Single replacements in a minibinder against lipoate--protein ligase

The target is a lipoate--protein ligase from the TACK group, or possibly one domain of it.

Target sequence: MIGSVDVVQSGSALYKAKKGLIKIKLEVDEGRIKDLRIEGDFFFYPEDRLWDLEKNLVGCKVEVEELTQRIAEFYKSNDISSPGVKPEDFAKAIILAAKSVAV

Starting binder sequence: GPKLYLIVIPIKDEDGDPLYKFADVDPNAPDAEEKLRELAASIPLENILPLRDFKVYAPGASKPVEVAPPVTEDEVFDLLLAAVEELKAQQ

All structures and binding effects described here are computed predictions, not measurements.

The first mutant is Y5M. Binder Y5, in the first strand, only grazes target W51. Predicted binding is greatly reduced against the starting design, and no reliable bound structure emerges. So small a contact does not explain the loss; the tyrosine may instead support the binder's own fold.

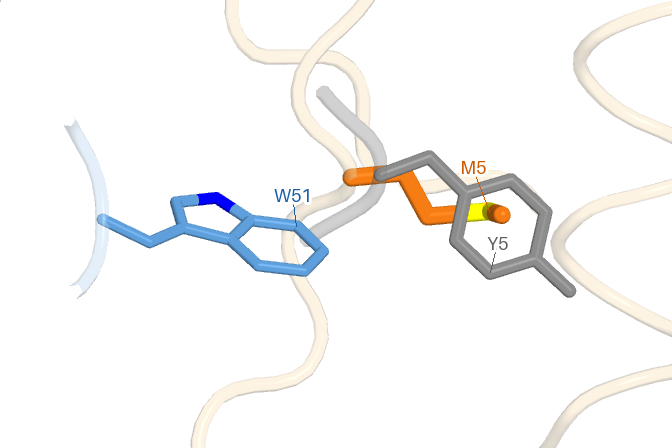
Y5M near target W51, laid onto the earlier pose, with the old side chain gray, the new one orange and target residues blue. In every panel, a dashed line is a polar contact in that particular model; only those that persist from model to model count as bonds in the text.

L4E alters a binder loop leucine that rests against target R37. Predicted affinity falls sharply, and the mutant cannot be placed on the target with confidence. Glutamate could in principle pair with arginine, but the leucine's nonpolar packing seems to be worth more.

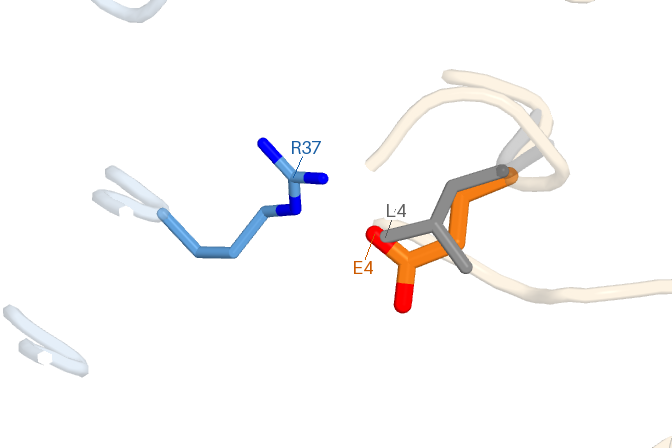
L4E beside target R37, laid onto the earlier pose.

F22R lies in the binder's second strand. F22 makes a backbone hydrogen bond with target G40 and nestles among target F42, F44, E47 and L50. The mutant is expected to be a far weaker binder. It has no dependable pose, probably because a charged side chain suits this largely hydrophobic pocket poorly.

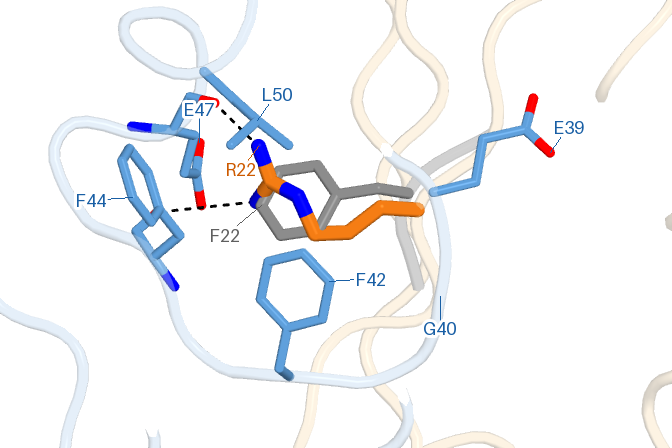
F22R among target E39, G40, F42, F44, E47 and L50.

In P59V, the residue replaced is a binder loop proline lying against target W51. Predicted binding is much reduced, with no convincing complex. Proline packs well on aromatic rings and restrains the backbone, and valine may fall short in either role.

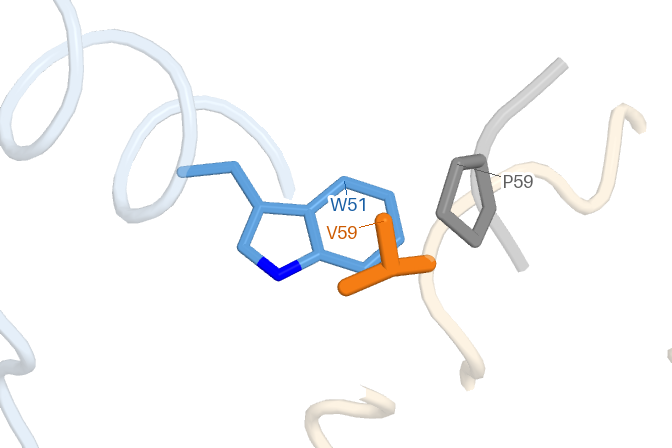
P59V beside target W51, laid onto the earlier pose.

L19E changes a leucine of the binder's second strand that touches target D41 and F42. Predicted affinity falls steeply, and the binding arrangement becomes uncertain. A likely reason is that glutamate gives up hydrophobic packing while bringing a negative charge close to D41.

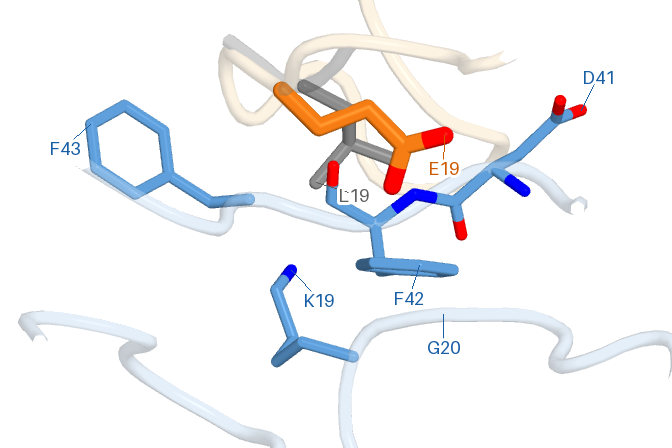
L19E laid onto the earlier pose, with target K19, G20, D41, F42 and F43.

F22H puts histidine in place of the phenyl ring held by target F42, F44, E47 and L50. A weaker binder is expected. H22 keeps the backbone bond to target G40 and adds a hydrogen bond to the F42 backbone, but packs only against F42 and L50. Binder Y20 also loses its packing against target E47, as does binder P59 against target W51. The smaller, more polar ring probably fills the pocket less well.

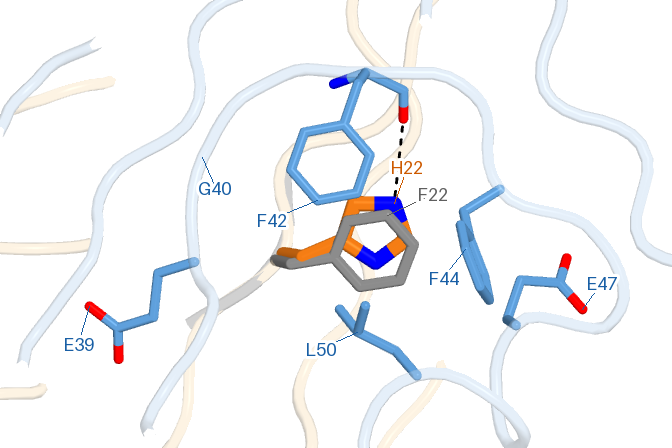
F22H among target E39, G40, F42, F44, E47 and L50.

L19V shortens the binder side chain that covers target D41 and F42. Predicted binding is reduced. The binder takes up a different pose, with V19 against target K19 and P83, which suggests that valine lacks the reach to maintain the original packing.

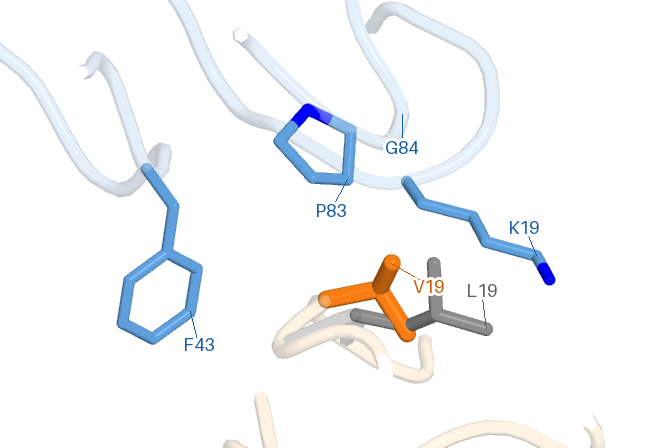
L19V with target K19, F43, P83 and G84, the old binder laid onto the new pose.

D13K reverses the charge of a first-strand binder residue that forms a salt bridge with target K19. Predicted affinity falls. K13 finds no lasting partner, and target K19 also loses its salt bridge with binder D15 and its packing with binder D17. The lysine appears to disturb an acidic cluster that holds K19.

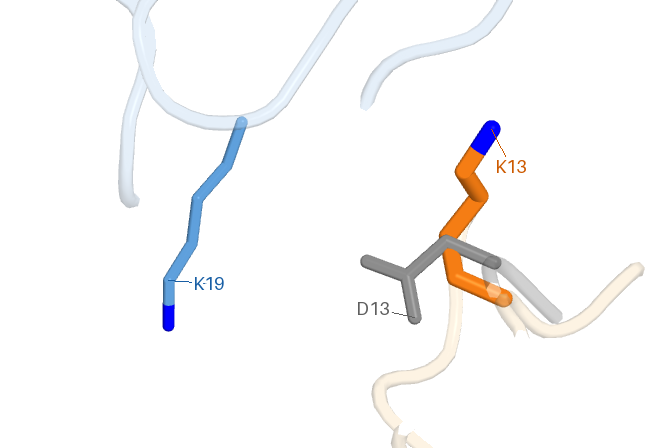
D13K beside target K19.

D24R is a charge reversal in the second strand. Binder D24 hydrogen-bonds through its backbone to target E39, and its side chain lies near the negative charges of target E39 and E54. Predicted binding is improved, and this mutant succeeds the starting design as the running best. R24 keeps the backbone bond, forms a salt bridge with E54, packs along E39 and hydrogen-bonds to the backbone of target I38. Binder K21 and F22 gain packing against target D41 and E39, respectively. Turning repulsion into attraction probably outweighs the nearby positive charge of target R37.

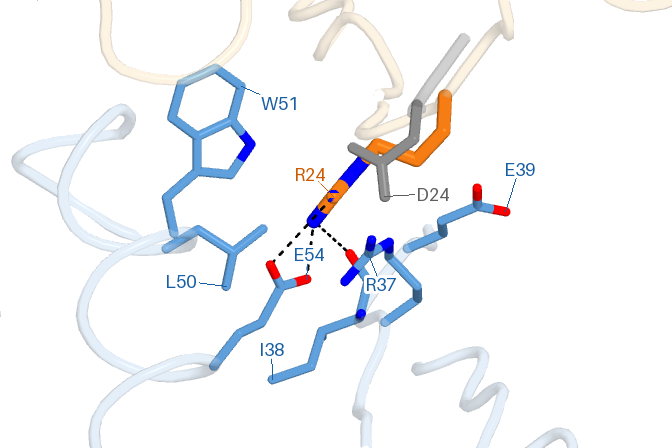
D24R among target R37, I38, E39, L50, W51 and E54.

With D24R carried forward, D13R replaces the binder aspartate paired with target K19. This mutant is expected to be a weaker binder than the running best. R13 lies against K19 and binder L19 gains contact with target F43, but the D15 salt bridge and D17 packing are again lost. Both basic replacements point to a preference for negative charge here.

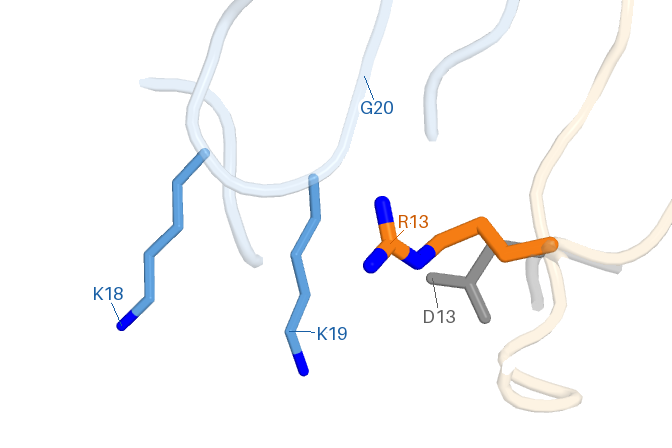
D13R near target K18, K19 and G20.

Next comes Y20M. Binder Y20, in the second strand, pairs its backbone with target F42 and leans on target F43 and E47. Predicted affinity rises, and the running best now carries D24R+Y20M. M20 makes the same contacts, so they do not explain the gain; a flexible nonpolar chain may simply fit this surface more comfortably.

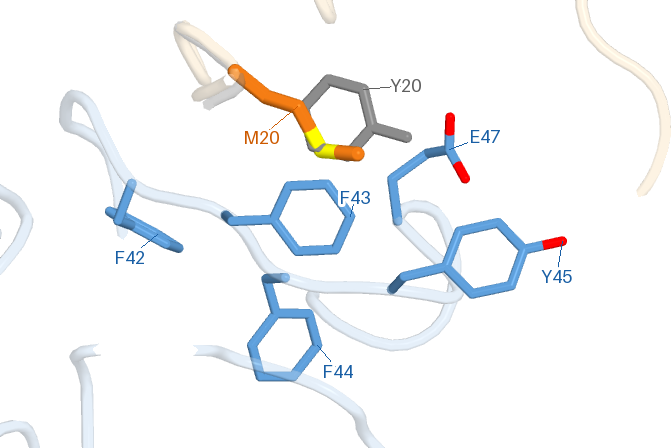
Y20M among target F42, F43, F44, Y45 and E47.

On that background, L19I swaps the binder leucine over target D41 and F42 for its isomer. Predicted binding is essentially unchanged, and the replacement is not kept. I19 retains both contacts and also reaches target F43. Taken with valine and glutamate, this suggests that the position needs a hydrophobic side chain of about leucine's size.

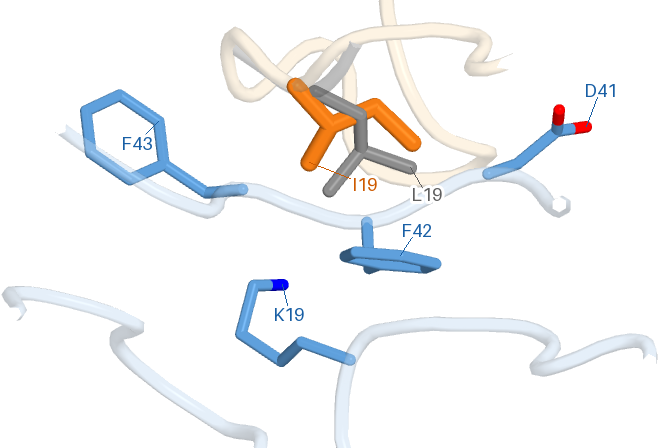
L19I with target K19, D41, F42 and F43.

P18D replaces a second-strand binder proline that just brushes target F43. Predicted affinity stays about the same, and the running best keeps its proline. D18 is equally peripheral, which probably explains why the charge is tolerated.

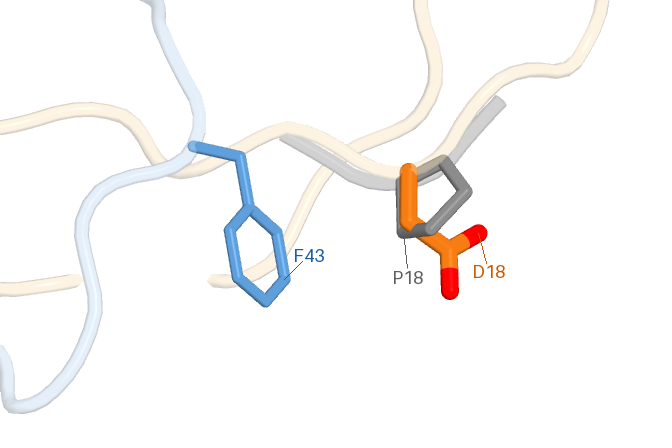
P18D near target F43.

Y5K returns to the binder tyrosine at the fringe of target W51. A much weaker binder is expected. K5 has the same marginal contact, so the interface offers no explanation. As with methionine, the cost may lie in removing an aromatic ring that the binder's fold relies on.

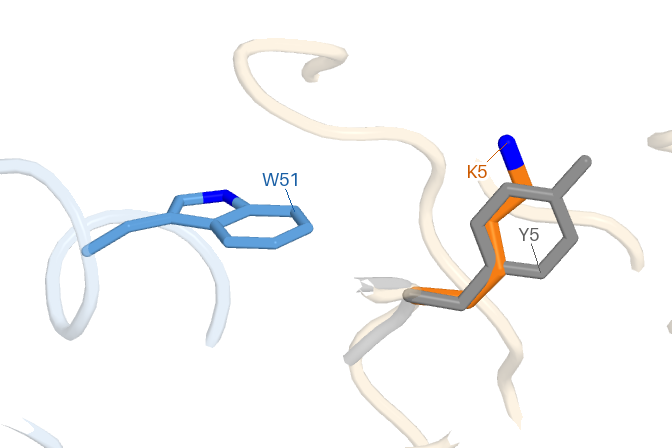
Y5K near target W51.

I11N changes a first-strand binder isoleucine that sits against target D41. Predicted binding is greatly reduced. N11 hydrogen-bonds to D41, while target W51 gains a hydrogen bond with the backbone of binder A61 and loses its packing with binder P59. The new polar contacts apparently cannot repay the lost nonpolar ones.

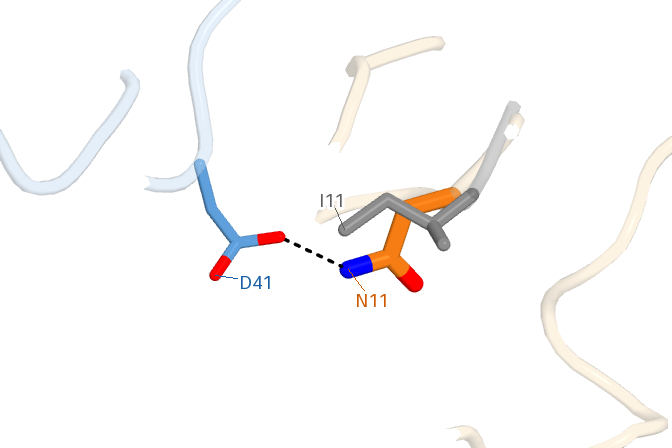
I11N beside target D41.

I11K puts a positive charge in place of the same isoleucine beside target D41. Predicted affinity falls a long way. K11 does form a salt bridge with D41, but binder L19 no longer packs there. Both results suggest that isoleucine's hydrophobic bulk, and perhaps its preference for strands, matters more than a polar partner for D41.

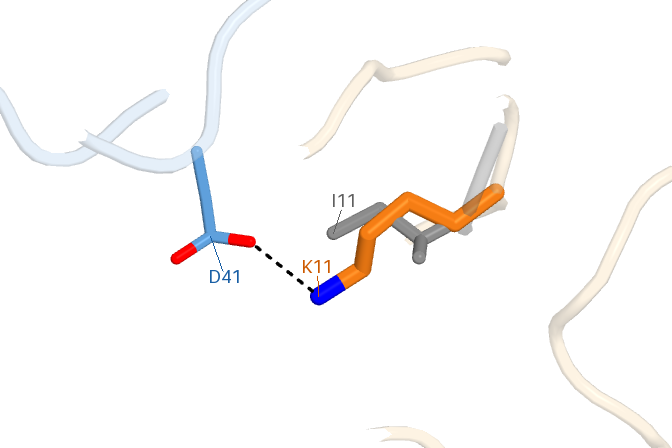
I11K beside target D41.

F22Y adds a hydroxyl to the binder ring that, in the running best, touches target E39, F42, F44, E47 and L50. Predicted binding is reduced. Y22 keeps all those contacts and adds a hydrogen bond to the F44 backbone, so the cause is not evident. Burying the hydroxyl may cost more than that bond returns.

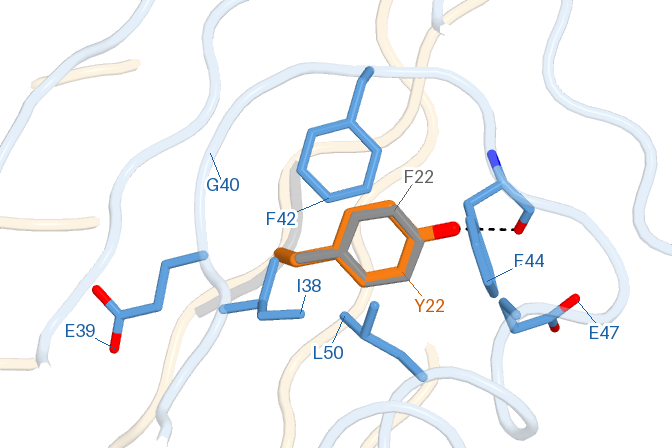
F22Y among target I38, E39, G40, F42, F44, E47 and L50.

F22R is now made on the D24R+Y20M background, replacing the ring in that same pocket. The mutant is expected to be a far weaker binder. R22 keeps the backbone bond to target G40 and hydrogen-bonds to the backbone of target F44, but packing against F44 and E47 is lost, as is that of binder P59 against target W51. Histidine, tyrosine and arginine together imply that the pocket prefers a wholly nonpolar ring.

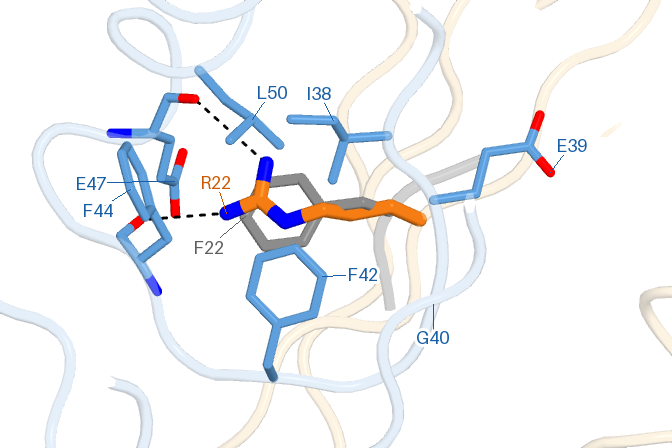
F22R among target I38, E39, G40, F42, F44, E47 and L50.

The best design overall is D24R+Y20M. Its predicted binding is greatly improved over the starting design, and its interface is modelled with confidence.

Final binder sequence: GPKLYLIVIPIKDEDGDPLMKFARVDPNAPDAEEKLRELAASIPLENILPLRDFKVYAPGASKPVEVAPPVTEDEVFDLLLAAVEELKAQQ

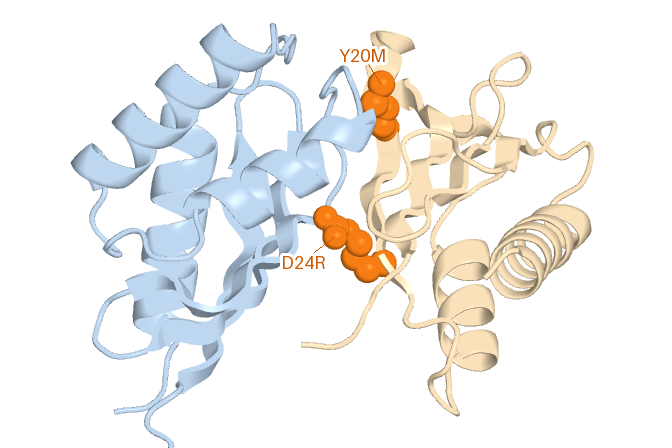
The final complex, with the target pale blue, the binder pale orange and the side chains of binder M20 and R24 as orange spheres.

Against this target, the predictions favor a binder strand that hydrogen-bonds through its backbone to target E39, G40 and F42. Along that strand they favor leucine or isoleucine at position 19, methionine over tyrosine at 20, phenylalanine at 22 for the pocket around target F42, F44 and L50, and arginine at 24 facing target E39 and E54. Around it, they favor keeping binder D13 with its acidic neighbors at target K19, and the nonpolar binder L4, I11 and P59 against target R37, D41 and W51, respectively. Binder Y5 also appears necessary despite its slight contact, whereas position 18 tolerates aspartate.

The predictions disfavor positive charge at binder position 13, a shorter or acidic side chain at 19, and polar replacements at 4, 11 or 22. At 11 and 22, even a new hydrogen bond or salt bridge comes with lower predicted affinity when it costs a nonpolar side chain.